# Substitutions in a nanobody against a phosphopantetheine-binding protein

The target is a phosphopantetheine-binding protein from Actinomycetes: MNAPPSTSEDRQLTVDALRRAVPGLVPEDLDDLADADPLRERLELDSLDFLAFAETLAATARVRIDETDYPDLATLGSCVAFLHRRRASTP

The starting binder is a nanobody (VHH): EVQLVESGGGLVQAGESLRLSCAASGSTDGIAAWGWYRQPPGKQREGVAAIGSDGITAYAESVKGRFAISKANAKNTVYLQMNSLRPEDTAVYYCKVDTIRDFYWGQGTQVTVSS

Backbone model:
Amino acid sequence: MNAPPSTSEDRQLTVDALRRAVPGLVPEDLDDLADADPLRERLELDSLDFLAFAETLAATARVRIDETDYPDLATLGSCVAFLHRRRASTP
Amino acid sequence: EVQLVESGGGLVQAGESLRLSCAASGSTDGIAAWGWYRQPPGKQREGVAAIGSDGITAYAESVKGRFAISKANAKNTVYLQMNSLRPEDTAVYYCKVDTIRDFYWGQGTQVTVSS
Repeated sequence: MNAPPSTSEDRQLTVDALRRAVPGLVPEDLDDLADADPLRERLELDSLDFLAFAETLAATARVRIDETDYPDLATLGSCVAFLHRRRASTP
Repeated sequence: EVQLVESGGGLVQAGESLRLSCAASGSTDGIAAWGWYRQPPGKQREGVAAIGSDGITAYAESVKGRFAISKANAKNTVYLQMNSLRPEDTAVYYCKVDTIRDFYWGQGTQVTVSS
């Protein structure tokens, strides 16, 4: 995903959800993420960590996230694009 | 702040079942996910099972088909049904709760499975 982030708020929501849901992450892990870095591999997330991240992101961004959406949450850039689409269409 | 109280641990024989409970109290609005983790003797804590507010579940491969996570939203309680227990399941089991602000750990409950 080469698209630039659509808003700084969407990026902050994504980074915050990772920090709030995934034990053991330090700020350096999150500060060094490039938009195209694969989150699960780069941060060594198991399926439980990823579920906790996705559910936390959905709650804080006030969007719906189903398992079928998980491929759209593969990188920081794709998460931002996903949030931009879903938050723009939700009140 | 969220406080978590685990219960249901104990000593059992291989092949038997146990059911763990974790009750959350305090600032429990906005719980996004529940999880069970375990720390075997001398090893790092590892994930066991998780369930989201929408009911999506995830399991470690080593427990799939034997363990089942469930929740009772009205009671702010999550359960872990552990069937066909093996000595390798021996660990301290921890409840984890993810809220919109942070995650929280319980104090743990010991499960010991003898052969």

Every structure and every change in binding described here comes from computation, and none has been measured.

## CDR3 and CDR2 at the target's Arg20 and Glu55

The first trial is R101N, in CDR3 (numbering runs sequentially along each chain). The binder's Arg101 only grazes the target's Arg20. The result is a predicted gain, and R101N is carried forward. Asn101 makes equally little contact, so no new bond explains it. Removing a positive charge near the target's arginine may relieve some repulsion.

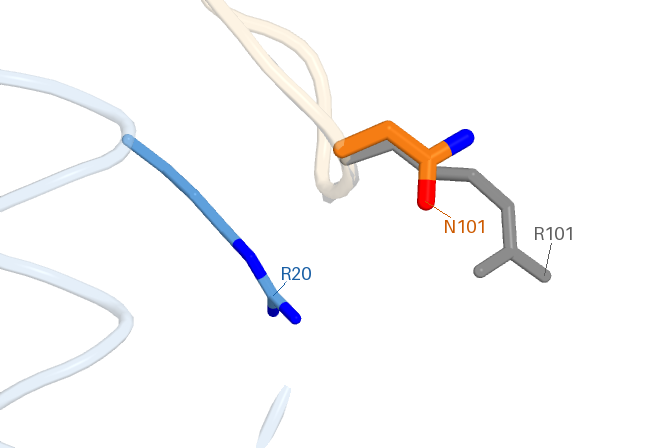
R101N beside the target's Arg20, with the old side chain in gray, the new one in orange and the target in blue. These views use one predicted model apiece and draw its polar contacts as dashes; a bond that most other predictions lack is treated as absent in the text.

The second trial is D54T/F103H. The binder's Asp54, in CDR2, sits close to another acid, the target's Glu55. Its Phe103, in CDR3, lies against the target's Arg20, Ala21 and Pro23 and shares a backbone-to-backbone hydrogen bond with Arg20. The modelled interface improves, and both substitutions join R101N in the best design so far.

Thr54 now hydrogen-bonds to Glu55, replacing a likely repulsion with an attraction. His103 keeps the backbone pairing and the Pro23 contact, and adds a hydrogen bond to the backbone of Arg20. Either change could help, and this trial cannot divide the credit.

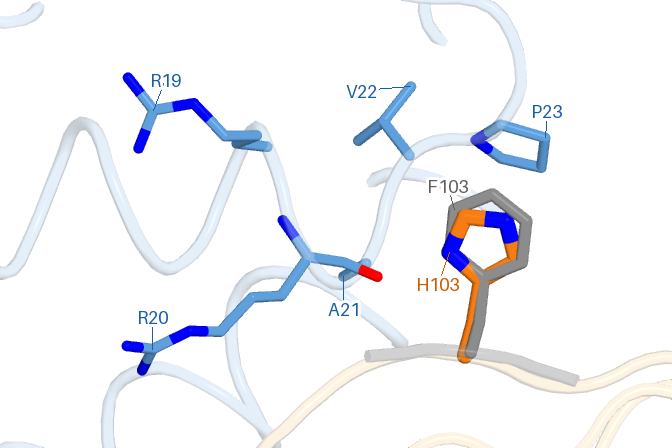
F103H beside the target's Arg19 to Pro23.

Trial 3 makes D98Q/I100V in CDR3. The binder's Asp98 lightly touches the target's Arg20, Ala21, Ala52 and Thr56. Its Ile100 rests on the target's Ala59 and Thr60 and hydrogen-bonds to Arg20 through its own backbone. A large predicted loss follows, and the pair is dropped. The variant cannot be placed reliably on the target, so there are no new contacts to interpret.

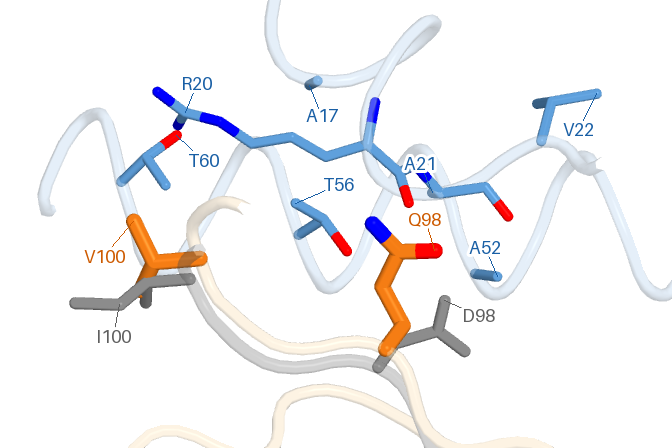
D98Q/I100V laid onto the earlier design's pose, near the target's Arg20, Ala21, Ala52, Thr56 and Thr60.

## CDR1 and CDR2 along the target helix around Glu55

In trial 4, A33L/T99E, the binder's Ala33 in CDR1 starts against the target's Glu55, and its Thr99 brushes the target's Thr56. This variant is expected to be a much weaker binder than the best design so far. Leu33 reaches the target's Leu51 and Ala52, while Glu99 finds no steady partner.

The effects spread. The binder's Tyr37 loses its hydrogen bond to the target's Asp49, and its Lys96 lets go of the target's Ala21 and Pro23. New backbone hydrogen bonds, from the binder's Ser53 and Tyr59 to the target's Glu55 and Ser47 respectively, apparently do not compensate.

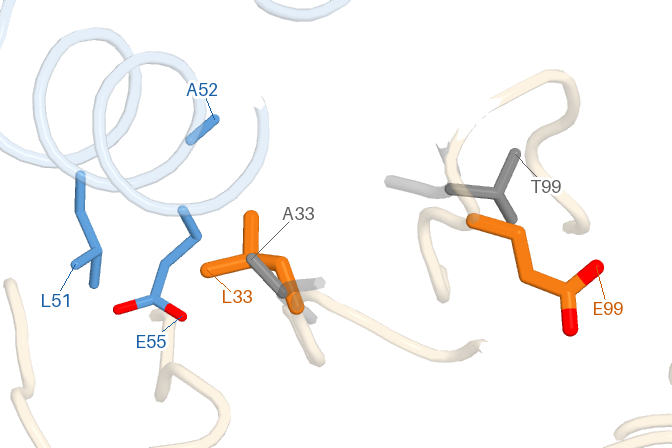
A33L/T99E with the target's Leu51, Ala52 and Glu55.

Trial 5 is I56T/T99Q. The binder's Ile56, in CDR2, lies against the target's Leu51, Asp66 and Glu67, while its Thr99 skims the target's Thr56. The modelled interface deteriorates. The new threonine keeps Leu51 and Glu67 but loses Asp66, Gln99 stays peripheral, and the binder's His103 loses its backbone pairing with the target's Arg20. Reduced nonpolar packing is a plausible cause, although neither substitution is tested alone.

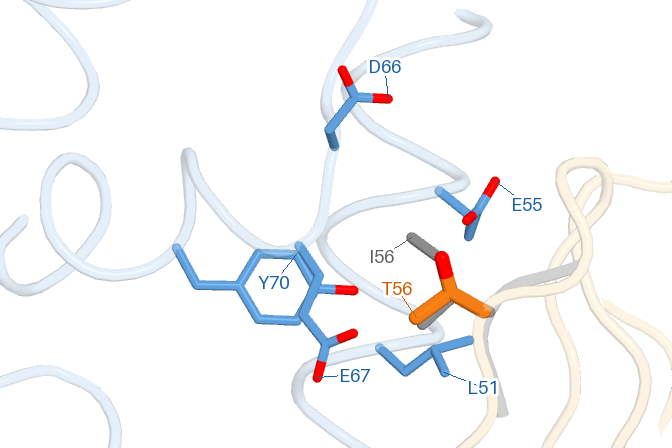
I56T among the target's Leu51, Glu55, Asp66, Glu67 and Tyr70.

Trial 6 tests A33L alone, replacing the methyl group that rests on the target's Glu55. It gives a predicted loss, though a smaller one than A33L/T99E, which suggests that Glu99 carries its own cost in that pair. Leu33 again meets the target's Leu51 and Ala52, and the same backbone bonds appear. The binder's Tyr37, Thr54 and Lys96 all lose their hydrogen bonds to the target. Leucine probably makes room for itself by displacing these partners.

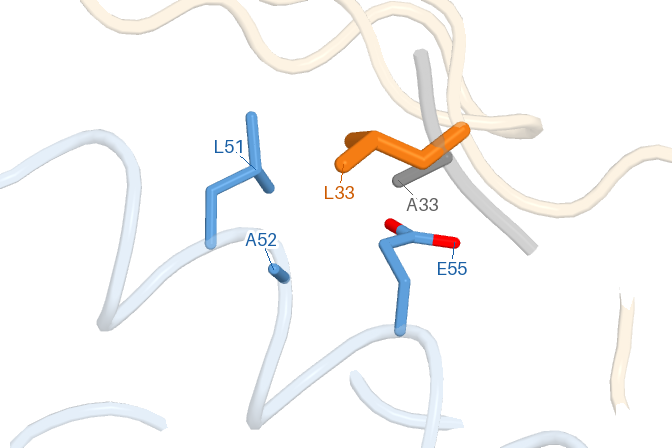
A33L facing the target's Leu51, Ala52 and Glu55.

Trial 7, S53H/T54K, replaces neighbouring CDR2 residues that both hydrogen-bond to the target's Glu55. The variant is expected to be a weaker binder. His53 bonds to Glu55 only through its backbone, and Lys54 just grazes the target's Glu55 and Arg64. Opposite charges do not guarantee a salt bridge: lysine may be too long for this spacing, or Arg64 may repel it.

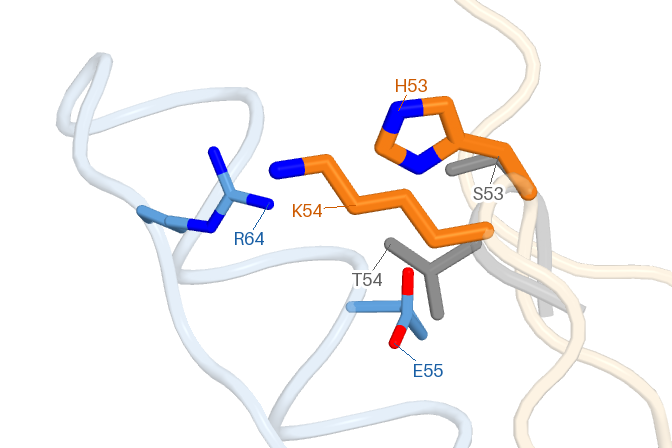
S53H/T54K near the target's Glu55 and Arg64.

Trial 8 makes A32I in CDR1, where the binder's Ala32 touches the target's Glu55. The outcome is a predicted loss. Ile32 covers more of the target helix, reaching its Thr56 and Ala59 as well. The binder's Ser53 gains a backbone bond to Glu55, but its Thr54 loses its hydrogen bond there. The extra packing seems to come at the expense of the polar fit.

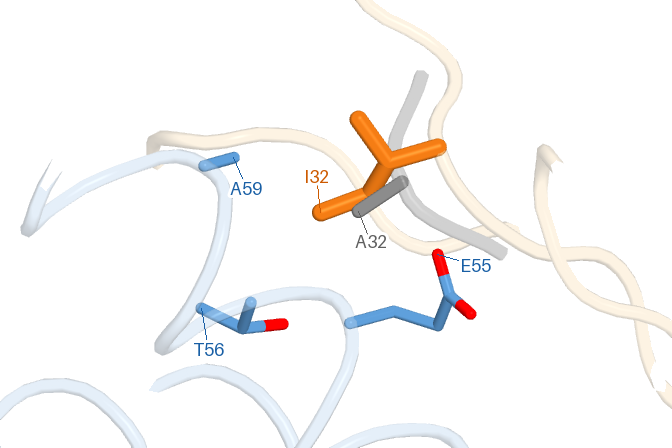
A32I alongside the target's Glu55, Thr56 and Ala59.

Trial 9, G52A, adds a methyl group to the binder's Gly52, a CDR2 residue in faint contact with the target's Leu51 and Glu55. The modelled interface deteriorates sharply. The new alanine presses against both, and the binder's Thr54 again loses its bond to Glu55. There may be no room for a side chain, or the loop may need a backbone shape that glycine adopts most easily.

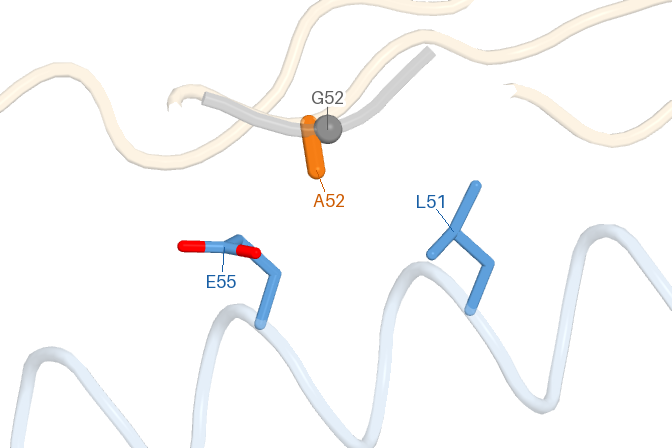
G52A next to the target's Leu51 and Glu55.

## CDR3 and the lighter contacts around the site

The best design so far still carries only R101N/D54T/F103H. Trial 10 adds D98Q alone, at the aspartate that lightly touches the target's Arg20, Ala21, Ala52 and Thr56. The predicted loss is large, and no dependable pose emerges. D98Q is therefore enough to account for trial 3. Such light contacts do not explain the effect, but the aspartate may shape CDR3 or complement the charge of Arg20.

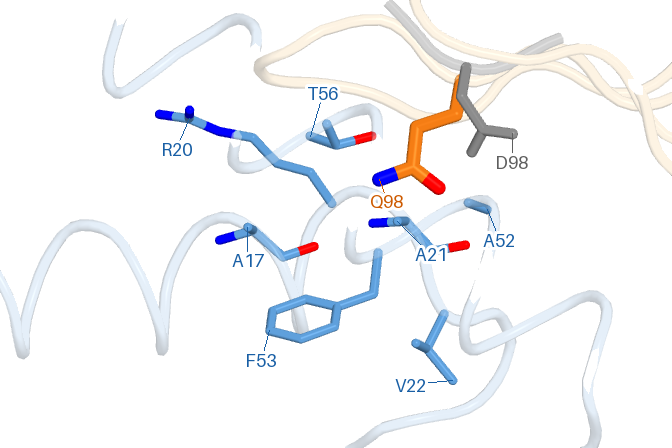
D98Q laid onto the earlier design's pose, with target residues including Arg20, Ala21, Ala52 and Thr56.

Trial 11, D98S/D102Y, replaces that same aspartate along with the binder's Asp102, which brushes the target's Arg20. A much weaker binder is expected, and its position on the target is uncertain. Both substitutions remove negative charge near Arg20, which fits an electrostatic explanation, but neither can be singled out.

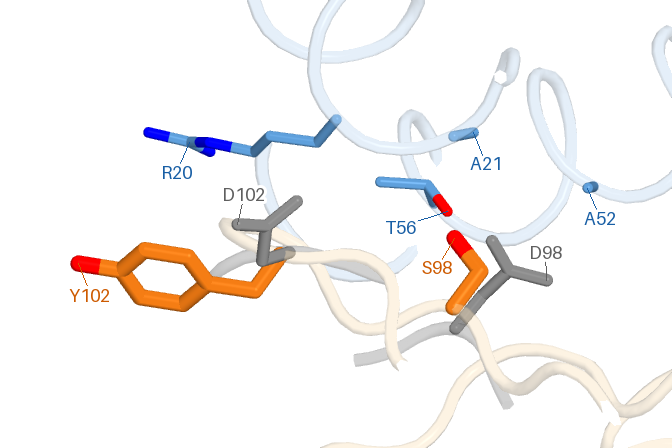
D98S/D102Y laid onto the earlier design's pose, beside the target's Arg20, Ala21, Ala52 and Thr56.

Trial 12 is S53A/T99S. The binder's Ser53 hydrogen-bonds to the target's Glu55, and its Thr99 skims the target's Thr56. Predicted binding is essentially unchanged, and the pair is not adopted. Ala53 gives up the hydrogen bond and only grazes Glu55, while Ser99 remains peripheral. The serine's bond appears dispensable, perhaps because the binder's Thr54 still engages the same glutamate.

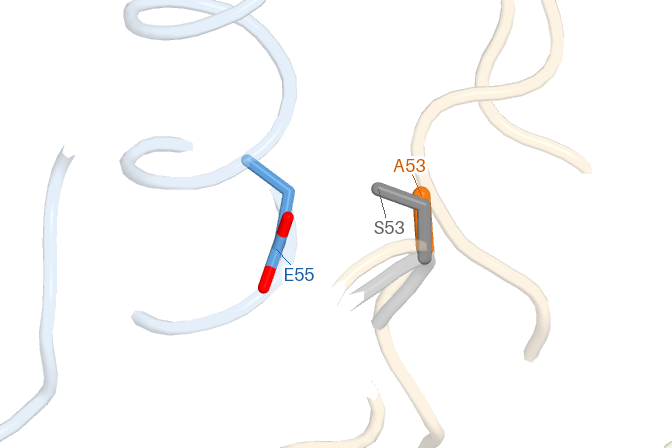
S53A beside the target's Glu55.

Trial 13 makes A32G/Y59H. The binder's Ala32 rests on the target's Glu55, and its Tyr59, in CDR2, lightly touches the target's Ser47 and Leu48. The modelled interface deteriorates greatly. Gly32 scarcely reaches Glu55, and His59 keeps the tyrosine's faint contacts. The binder's Thr54 loses its bond to Glu55 as Ser53 gains a backbone bond there. Glycine may loosen CDR1, though the tyrosine could also have a structural role.

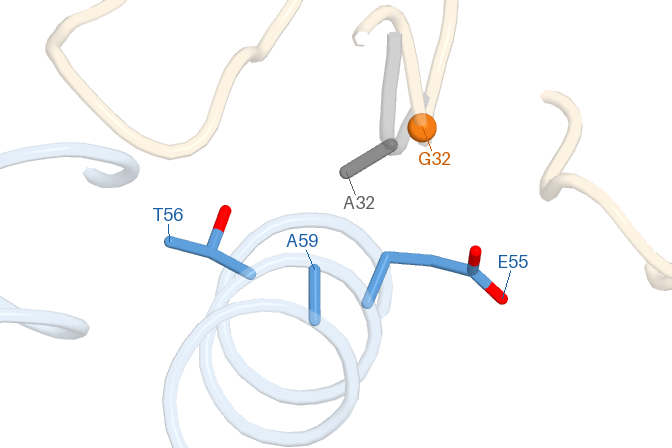
A32G with the target's Glu55, Thr56 and Ala59.

Trial 14 is D102Y/H103F. The binder's Asp102 brushes the target's Arg20, while its His103 bonds to that residue's backbone and lies against the target's Pro23. This brings a large predicted loss, with no trustworthy pose. Since Phe103 sits against the target in the starting design, suspicion falls more on D102Y, but that substitution is not isolated.

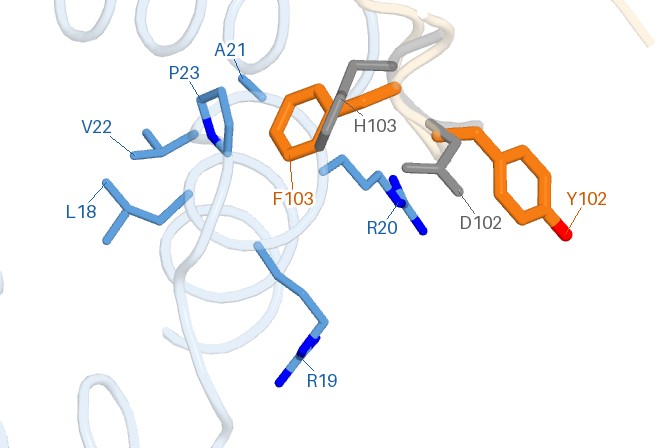
D102Y/H103F laid onto the earlier design's pose, along the target's Leu18 to Pro23.

Trial 15 tests I100V alone, shortening the side chain that rests on the target's Ala59 and Thr60. The modelled interface holds steady, and the best design so far keeps Ile100. Val100 preserves both contacts and the backbone hydrogen bond to the target's Arg20, so isoleucine's extra carbon seems to add little.

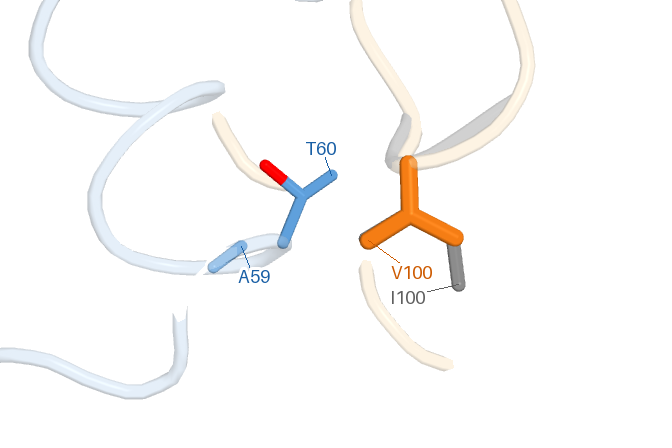
I100V against the target's Ala59 and Thr60.

## The target's Arg20 to Pro23 segment and the neighbouring helix

Trial 16, T54H/H103K, changes both the threonine bonded to the target's Glu55 and the histidine that engages the target's Arg20 and Pro23. The variant is expected to be a far weaker binder. It cannot be positioned with confidence, so contacts offer no explanation. Histidine may be too bulky beside Glu55, or flexible lysine may be a poor replacement for a compact ring.

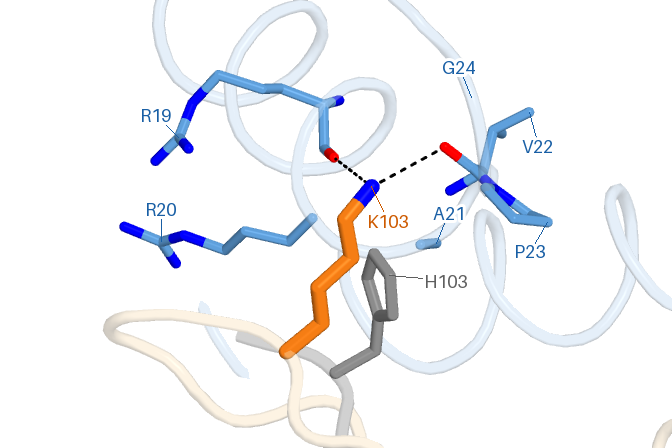
H103K beside the target's Arg19 to Gly24.

Trial 17 is A33K, at the CDR1 alanine that touches the target's Glu55. The result is a large predicted loss. Lys33 forms a salt bridge with the target's Asp49, and both contacts the target's Ala21 and hydrogen-bonds to its backbone. However, the pose shifts: the binder's Ala32 leaves Glu55, and its Tyr37 and Thr54 lose their hydrogen bonds. As with leucine, a larger side chain here seems to win local contacts by disturbing the wider interface.

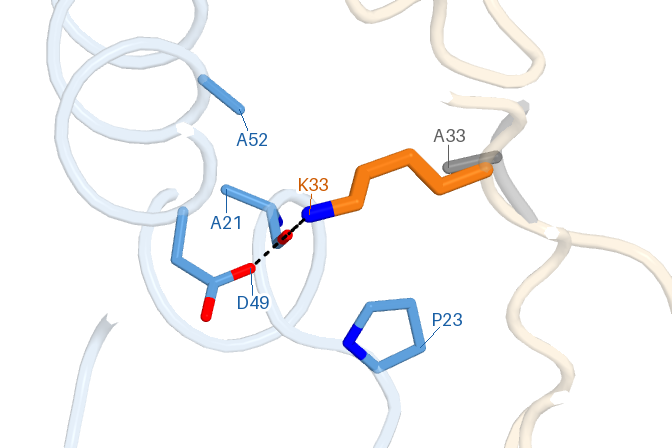
A33K with the old binder laid onto the new pose, near the target's Ala21, Pro23, Asp49 and Ala52.

Trial 18 combines A33L/H103F, replacing the alanine on the target's Glu55 and the histidine on its Arg20 and Pro23. The modelled interface deteriorates. Leu33 contacts the target's Leu51, Ala52 and Glu55, while Phe103 merely leans on Arg20. As in trial 6, the binder's Ser53 and Tyr59 gain backbone bonds while its Tyr37, Thr54 and Lys96 lose hydrogen bonds, a pattern that points to the leucine. A new salt bridge between the binder's Asp98 and the target's Arg20 apparently cannot offset this.

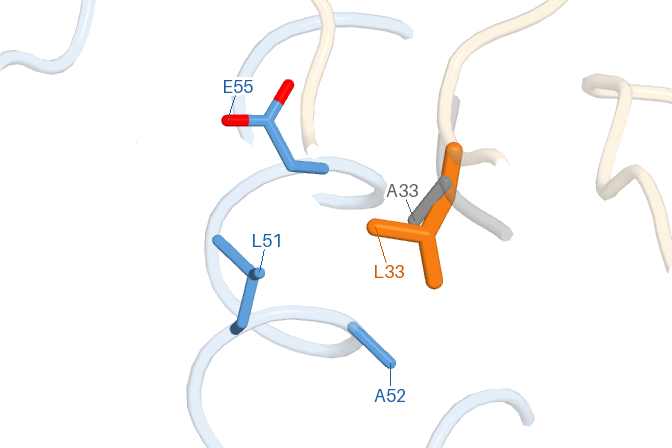
A33L among the target's Leu51, Ala52 and Glu55.

Trial 19 makes H103V, removing the histidine that bonds to the backbone of the target's Arg20 and lies against its Pro23. A weaker binder is expected. Val103 rests against Arg20 but has neither the hydrogen bonds nor the Pro23 contact. This suggests that histidine's polar ring supplies something a small, branched, nonpolar side chain cannot.

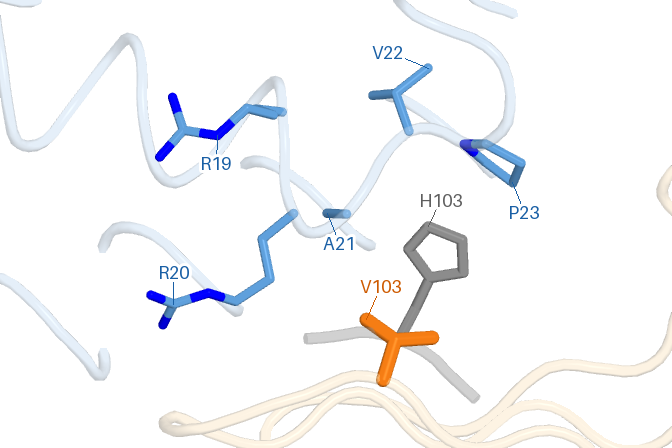
H103V beside the target's Arg19 to Pro23.

## The whole interface

The best design overall carries R101N/D54T/F103H. Its interface is confidently modelled, and it is expected to be a stronger binder than the starting nanobody.

Its sequence is: EVQLVESGGGLVQAGESLRLSCAASGSTDGIAAWGWYRQPPGKQREGVAAIGSTGITAYAESVKGRFAISKANAKNTVYLQMNSLRPEDTAVYYCKVDTINDHYWGQGTQVTVSS

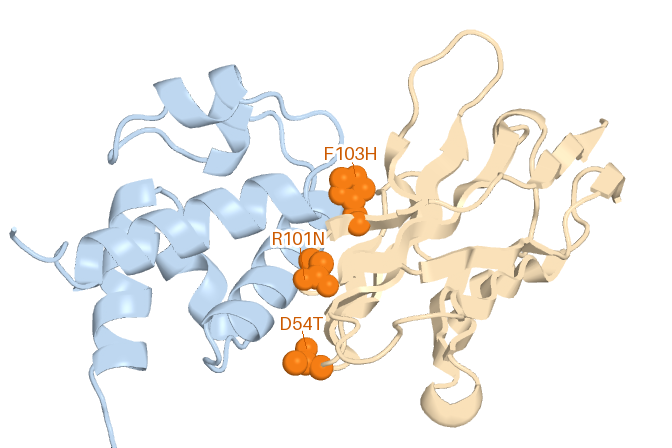
The whole final complex, with the target in pale blue, the binder in pale orange and the R101N/D54T/F103H side chains as orange spheres.

The predictions favor a binder that holds two neighbouring parts of this target at once. Around the target's Glu55, they favor small binder residues, Ala32, Ala33 and Gly52, with a short, neutral hydrogen-bond donor such as threonine at position 54. Nearby, the binder's Ile56 supplies nonpolar packing against the target's Leu51, and its framework Tyr37 bonds to the target's Asp49.

Along the target's Arg20 to Pro23, they favor hydrogen bonds to the backbone from the binder's His103 and Lys96, both of which join its Trp105 against the proline. In the rest of CDR3, they favor neutral asparagine over arginine at 101, aspartate at 98 and probably at 102, and either isoleucine or valine at 100.

The predictions argue against adding bulk at binder positions 32, 33 and 52, and against stripping CDR3 of its aspartates. Less certainly, they disfavor charged or large residues at 54. They also warn against judging a side chain by its own new contacts, because on this target those often come at the cost of hydrogen bonds elsewhere.